Q: What surface of the target does this antibody Fv cover?

A: A mostly helical patch, mixing charged and hydrophobic side chains, on a CoA-binding domain-containing protein from Brettanomyces. Every structure and outcome here is a model's prediction, not a measurement.

Q: The target is: MSAIKQFFSDKTHYFVVGASTQPEKYGNKVLKWYIDHELPVTPVNPNAETKIYGLPVLESLAEALKRHFDKDHPKISVSFVTPPKVSLREIQMVADISALTEIQSLWFQPGSCDDDVINFCECFGFSKEKGNLIDGECILVEGEEGLMK

The starting Fv, numbered sequentially along each chain, is: VH: EVQLQESGPSLVKPSQTLSLTCSVTGDSVKYGQWSWIRKFPGNKLEYMGYIRLNGKKFYHPSLKSRISITRDTSKNQYYLQLNSVTTEDTATYYCARGLLDYWGQGTSVTVSS VL: DIVLTQSPATLSVTPGDSVSLSCRASQSVIMLLHWYQQKSHESPRLLIKYANTLQSGIPSRFSGSGSGTDFTLSINSVETEDFGMYFCQQSKANPWTFGGGTKLEIK

Here is the predicted structure of the unmutated complex.
């Protein structure tokens, strides 16, 4: 199964790290893509408690995940629309509470990861080879294919 | 602020069960990973095991037949049981969060007749 | 189990000296190597995580380096509060393991 199809498995809740209120920013466009496709999504941005498209914004990925681990929680897939250093910081905050392995798949939008991010994720079993780490692909272009059964 | 505090007996007789409690404030034991570590006389540290999200557990192979780690999310506590103790189980016992970034103060346990 | 060997066992220094403590792993832990300080009558304190990342609240005179099997904790200009035990710990494989420790003591 392709990495993109694996990202969109049934009963998955999605997170957009780097979500933005500004329509010209990819953080806004990616969040809107999830909303337009009626996928359950939570925006993450450390800057203030605001809403984007009516969705409450959470301050970090680690805190957002804590809200979604309550019982038979859905699978978790995460889109990153952040500079590589920010992506790494958010991922490390999840690793610090030993929750990183609870994530099914990581998708880094173009410009959102570098070798440091990839090497860190590989320590926790995320790789392109395993199909649970996506980089170099844009969800706005490739995401529709992932939704096809 | 995250705080952990161990509690339990300081003296246990050989062949009995050691039972310890870790009380957590500032975070929830429902999420992440929650560990027990012990330090033997002579400053040797041993990672004993954990309980984590969804109740998943790991136990050190040398302790696997004697150890149990459980939690009570309503009290925000997690527990260590170590069965059939011997004098070699005399140590300071610590609870710790996640990557072991927060530790309790430790509790000294002596196993003696 | 992954064995972590720390050297030296004891390091005697004068405040103001700069020191390096070694940790060698029996097999690669990549970057999943962490450093702790434990002073007398205290619990361990995380100093460095993921080989080279300084924990929040830890003075910048502490730094970490290395990857794979060879790791170093460096203290630039040791202060009197730095004396105590230092442990490395790996989180690459279960069971997680600790090194035997290095005692940093006043000369």

How do they meet?

A: Antibody residues are marked heavy or light; the rest are the target's. The heavy chain reaches Lys66 to His73 and Asp96 to Glu102. The light chain covers Gln92, Asp96 and the helix around Cys123. The best design so far is the reference.

Q: Where does light Tyr50Ile with light Thr53Arg, both in CDR-L2, land against the start?

A: Far below it, in the prediction. Light Tyr50 lies against Gln92 and Phe120 and hydrogen-bonds to Asp96, while light Thr53 only grazes Gln92. Isoleucine lacks both ring and hydroxyl, a plausible cost, but the changes come together and yield no reliable pose.

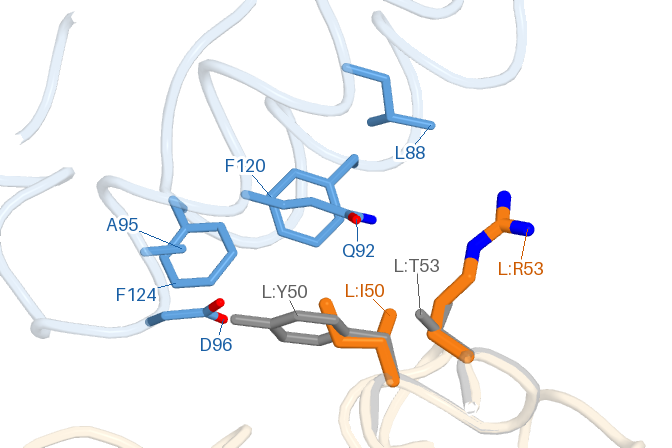
Light Tyr50Ile and Thr53Arg are overlaid on the earlier pose near Gln92, Asp96 and Phe120, with old side chains gray, new ones orange and target residues blue. In every panel, a dashed line is a polar contact in that particular model; the text goes by what most predictions agree on, which may be fewer bonds.

Q: What happens to binding with heavy Tyr31Asp and light Met31Leu, in each chain's first CDR?

A: It likely goes up, and both changes carry forward. Heavy Asp31 gives up Phe69 but stays against Lys66, whose positive charge may suit it. Light Leu31 keeps Cys123 while leaving Asn119 and Phe120, and light Tyr50 adds a hydrogen bond to Asp96's backbone. Either change could be responsible.

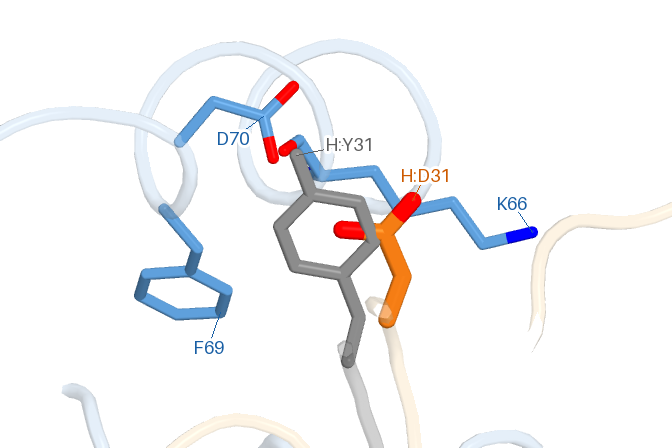
Heavy Tyr31Asp is shown with Lys66, Phe69 and Asp70.

Q: Does heavy Asn54Ser, in CDR-H2, outperform the new reference?

A: No, it is predicted to do far worse. Both side chains merely brush the area around His73 and Glu102, which explains little. The cost may be indirect: heavy Arg52 loses its hydrogen bond to Ser98's backbone, and heavy Leu99 its packing against Asp96.

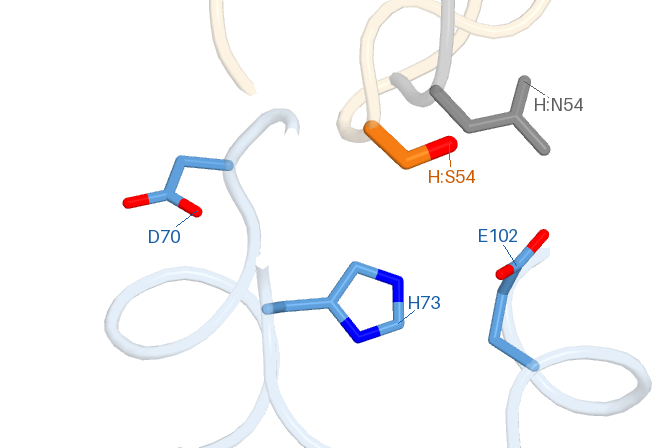
Heavy Asn54Ser is shown with Asp70, His73 and Glu102.

Q: Where does heavy Gln33Leu, in CDR-H1, land?

A: Below the reference, as modelled. Leucine keeps the contact with Ser98 and adds Ile97, but the salt bridge from heavy Asp27 to Lys66 goes, as does heavy Leu53's contact with Glu102. A polar amide may suit Ser98's hydroxyl better.

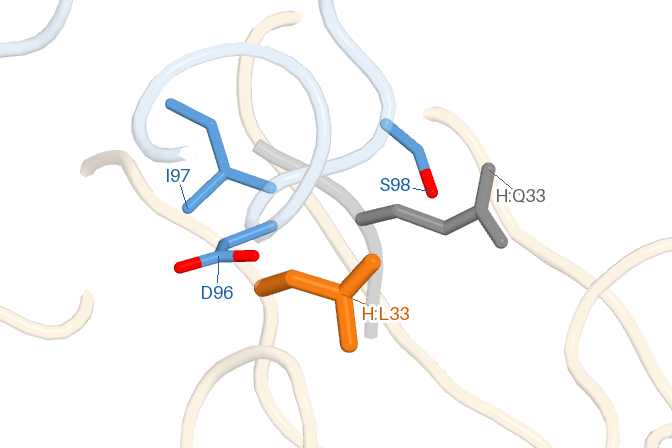
Heavy Gln33Leu is shown with Ile97 and Ser98.

Q: What do heavy Asp31Glu and light Leu31Thr do to binding?

A: It likely falls steeply. The acid facing Lys66 lengthens, and the side chain on Cys123 becomes smaller and more polar. Without a dependable pose, the cause stays open.

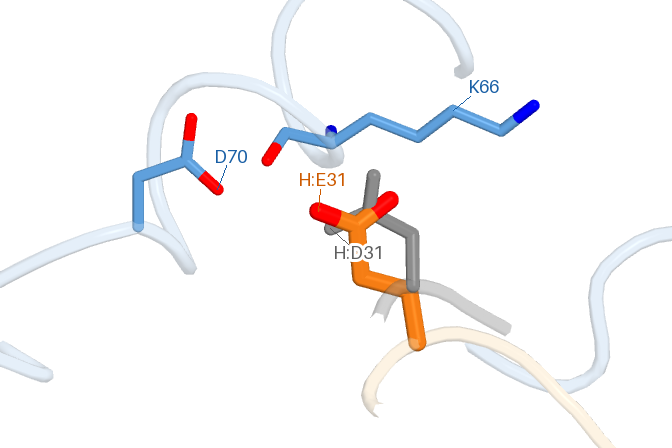
Heavy Asp31Glu is shown with Lys66 and Asp70.

Q: Does heavy Gly32Lys with light Tyr50Trp beat the reference?

A: No, it is predicted to fall far short, and its placement is uncertain. Lysine brings bulk and charge where glycine skims hydrophobic Ile97. Tryptophan lacks the hydroxyl that tyrosine offers Asp96. Either could hurt.

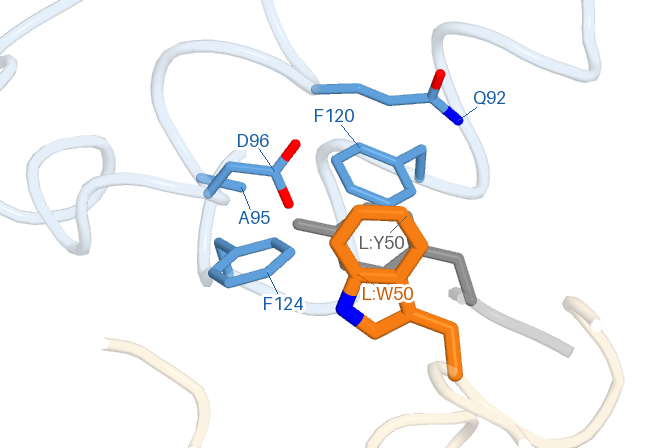
Light Tyr50Trp is shown with Gln92, Asp96 and Phe120.

Q: Where does heavy Asp31Ser with heavy Gly98Leu, in CDR-H3, rank?

A: Far below the reference in the prediction, with no trustworthy pose. Serine removes the negative charge beside Lys66, and leucine may crowd the spot where glycine lightly touches Asp96, Ile97 and Ser98.

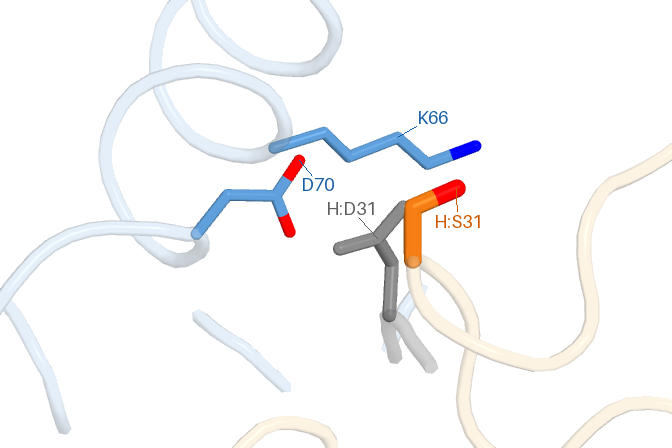
Heavy Asp31Ser is overlaid on the earlier pose near Lys66 and Asp70.

Q: How does binding respond to heavy Arg52Asn, in CDR-H2?

A: It likely goes down. Arginine hydrogen-bonds to Ser98's backbone and forms a salt bridge with Glu102. Asparagine, shorter and neutral, holds no lasting contact, and a new hydrogen bond from heavy Gln33 to Ser98 apparently cannot compensate.

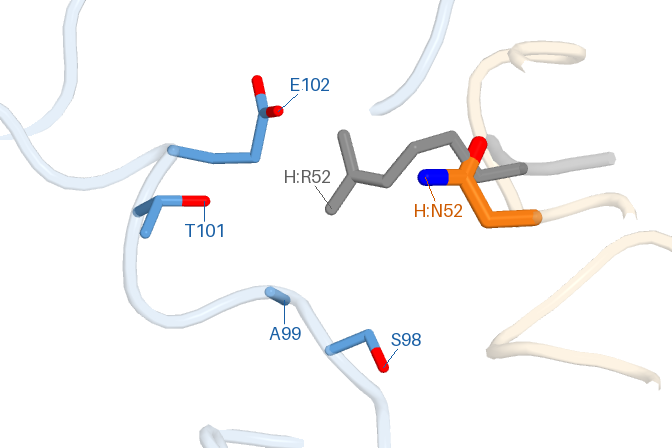
Heavy Arg52Asn is shown with Ser98 and Glu102.

Q: Does heavy Gly32Asn outperform the reference?

A: Yes, it is predicted to, and it becomes the reference. Asparagine rests against Ile97, which glycine hardly reaches. Heavy Leu53 also meets Ile97, and heavy Gln33 hydrogen-bonds to Ser98. This closer fit seems to outweigh lost contacts, including the salt bridges from heavy Asp27 to Lys66 and heavy Arg52 to Glu102.

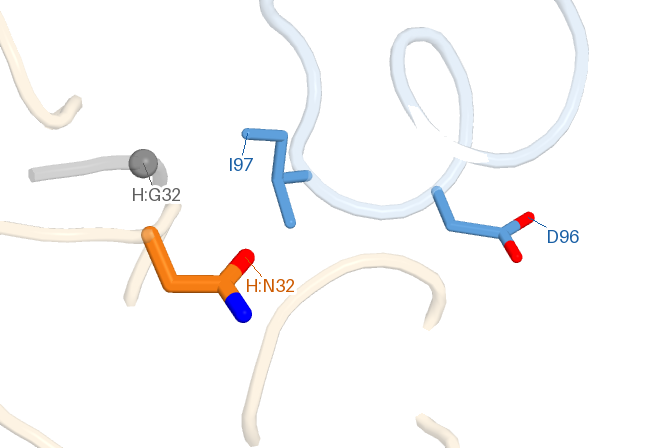
Heavy Gly32Asn is shown with Asp96 and Ile97.

Q: Where do heavy Leu53Ile and heavy Lys57Ile, in CDR-H2, put the design?

A: About on par in the prediction, so neither is kept. Heavy Ile53, still hydrophobic, stays on Phe69 and trades Ile97 for Lys66. Heavy position 57 has no stable contact with the target either way.

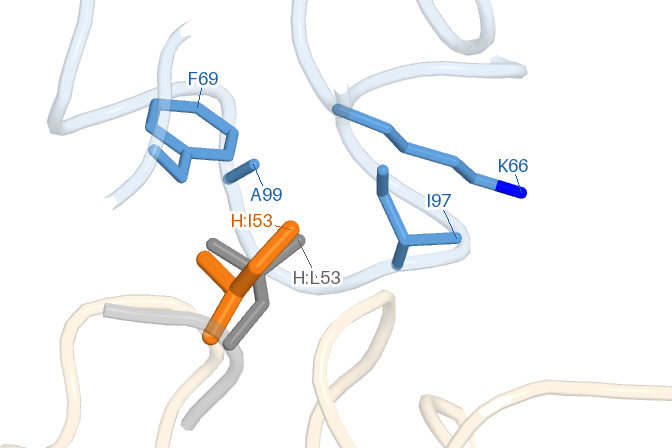
Heavy Leu53Ile is shown with Lys66, Phe69 and Ile97.

Q: What happens to binding with heavy Asn32Phe and heavy Lys56Ser?

A: It likely drops sharply. Phenylalanine keeps Ile97 and adds Lys66, but serine forfeits heavy Lys56's salt bridge from CDR-H2 to Glu102. Heavy Leu99 also loses its backbone hydrogen bond with Asp96, perhaps displaced by the ring.

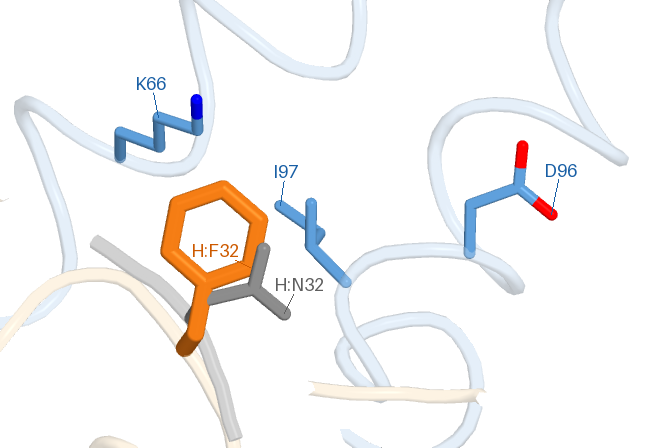
Heavy Asn32Phe is shown with Lys66, Asp96 and Ile97.

Q: Does heavy Asn32Tyr with heavy Lys56Arg beat the reference?

A: No, it is predicted to do far worse. Tyrosine still meets Ile97 and arginine preserves the bridge to Glu102, so the contacts do not explain it. This design and the previous one share a ring at heavy position 32, suggesting excess bulk, but both also replace heavy Lys56.

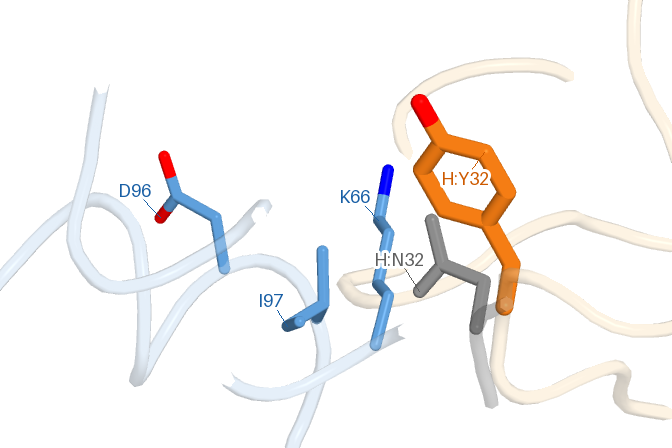
Heavy Asn32Tyr is shown with Lys66, Asp96 and Ile97.

Q: Where does heavy Leu99Ile, in CDR-H3, with light Ile30Met, in CDR-L1, land?

A: Above the reference, as modelled, and both are kept. Heavy Ile99 retains the backbone hydrogen bond with Asp96 and now nestles against that residue. Light Met30, longer and more flexible, spans Glu122 as well as Cys123. Added packing on either side could explain the gain.

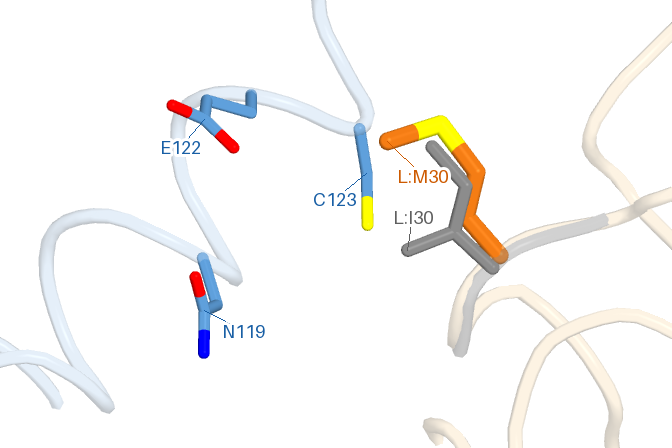
Light Ile30Met is shown with Glu122 and Cys123.

Q: What do heavy Arg52Glu and heavy Gly98Pro do to binding?

A: It likely weakens. Both original residues only skim the target in this reference; glutamate still brushes Ser98, while proline makes no steady contact. Heavy Ile99 and light Tyr50 lose their hydrogen bonds to Asp96's backbone, though heavy Arg97 gains one, suggesting that proline reshapes CDR-H3. The charge reversal may also contribute.

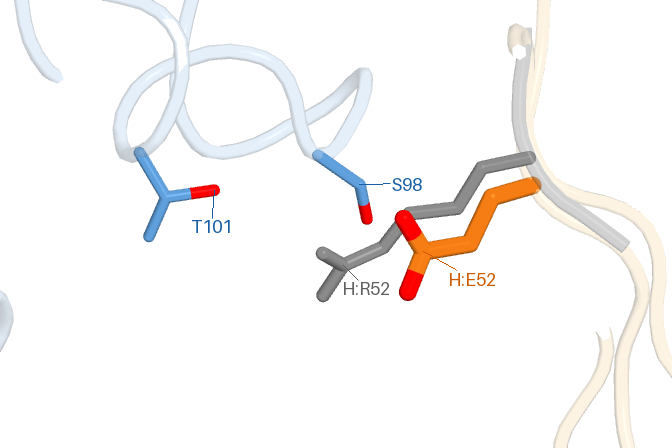
Heavy Arg52Glu is shown with Ser98 and Thr101.

Q: Does heavy Leu53Thr with heavy Gly98Ala outperform the reference?

A: No, it is predicted to trail by a wide margin. Threonine keeps Phe69 but loses Ile97, and alanine, like glycine, scarcely meets the target. Hydrogen bonds from heavy Gln33 to Ser98 and heavy Ile99 to Asp96 disappear. Reduced hydrophobic cover or a shifted CDR-H3 could be responsible.

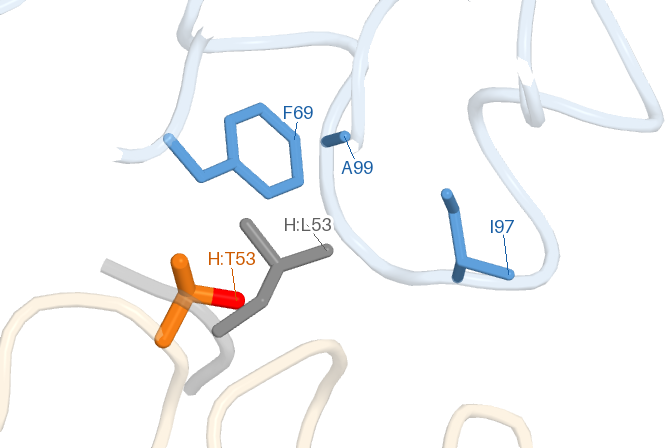
Heavy Leu53Thr is shown with Phe69, Ile97 and Ala99.

Q: Where does heavy Leu53Glu with light Met30Arg rank?

A: Far below the reference, by prediction. Light Arg30 keeps Cys123 and forms a salt bridge with Glu122. Heavy Glu53, however, leaves Phe69 and Ile97 and sits near the likewise negative Glu102, while heavy Asp31 and heavy Gln33 lose their contacts. Repulsion and lost packing plausibly outweigh the new bridge.

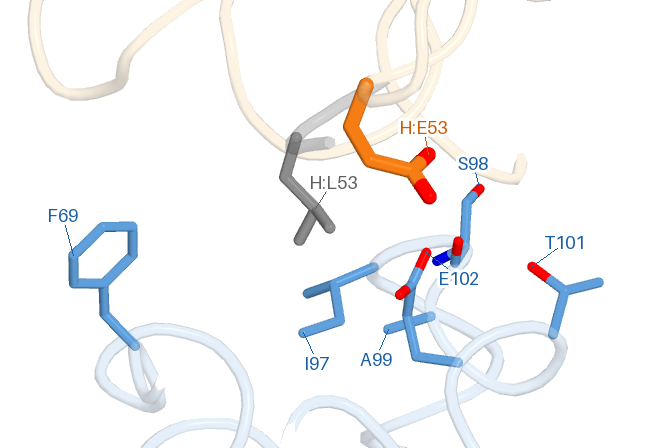
Heavy Leu53Glu is shown with Phe69, Ile97 and Glu102.

Q: What happens to binding with heavy Ile99Thr and light Leu31Tyr?

A: It likely falls a long way. Threonine still lies against Asp96 and tyrosine against Cys123, but heavy position 99 and light Tyr50 both lose their hydrogen bonds to Asp96's backbone. The smaller, polar threonine or the bulkier tyrosine may disturb that alignment.

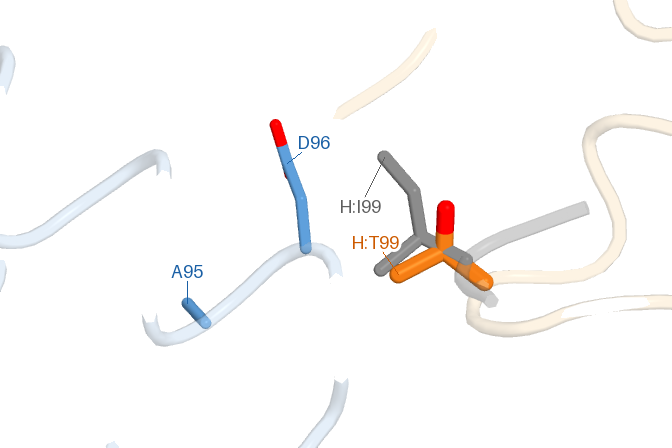
Heavy Ile99Thr is shown with Ala95 and Asp96.

Q: Which design is best overall?

A: The one combining heavy Tyr31Asp, Gly32Asn and Leu99Ile with light Ile30Met and Met31Leu. It is predicted to be far better than the start, with a confidently modelled interface.

Its sequence is: VH: EVQLQESGPSLVKPSQTLSLTCSVTGDSVKDNQWSWIRKFPGNKLEYMGYIRLNGKKFYHPSLKSRISITRDTSKNQYYLQLNSVTTEDTATYYCARGILDYWGQGTSVTVSS VL: DIVLTQSPATLSVTPGDSVSLSCRASQSVMLLLHWYQQKSHESPRLLIKYANTLQSGIPSRFSGSGSGTDFTLSINSVETEDFGMYFCQQSKANPWTFGGGTKLEIK

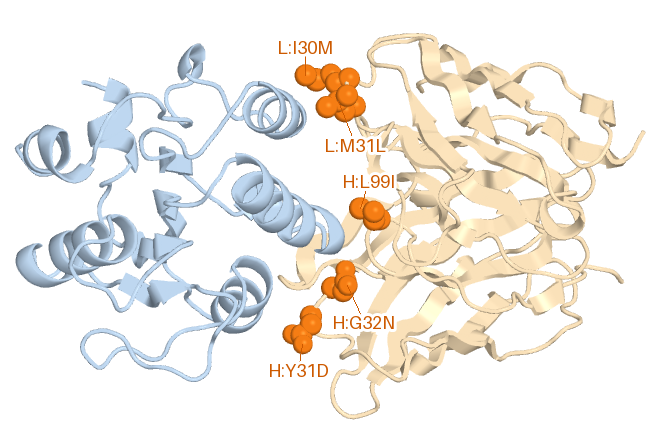
The final complex shows the target in pale blue, the binder in pale orange and the changed side chains as orange spheres.

Q: What does this target want from a binder?

A: The predictions favor a close hold on Asp96: a salt bridge from light Lys49, hydrogen bonds from light Tyr50, whose ring covers Gln92 and Phe120, and packing plus a backbone hydrogen bond from heavy Ile99. Nearby, they favor amides at heavy Asn32 and Gln33 against Ile97 and Ser98, and at heavy Asn54, which ends up hydrogen-bonded to Glu102. They also favor a short acid at heavy position 31 beside Lys66, leucine or isoleucine at heavy position 53 on Phe69, and nonpolar light Met30, Leu31 and Leu32 around Cys123.

They disfavor heavy Gln33Leu, Arg52Asn and Asn54Ser individually. Less certainly, since the evidence comes from paired changes, they argue against bulky residues at heavy position 32, polar or acidic ones at heavy position 53, and replacing heavy Gly98 or light Tyr50.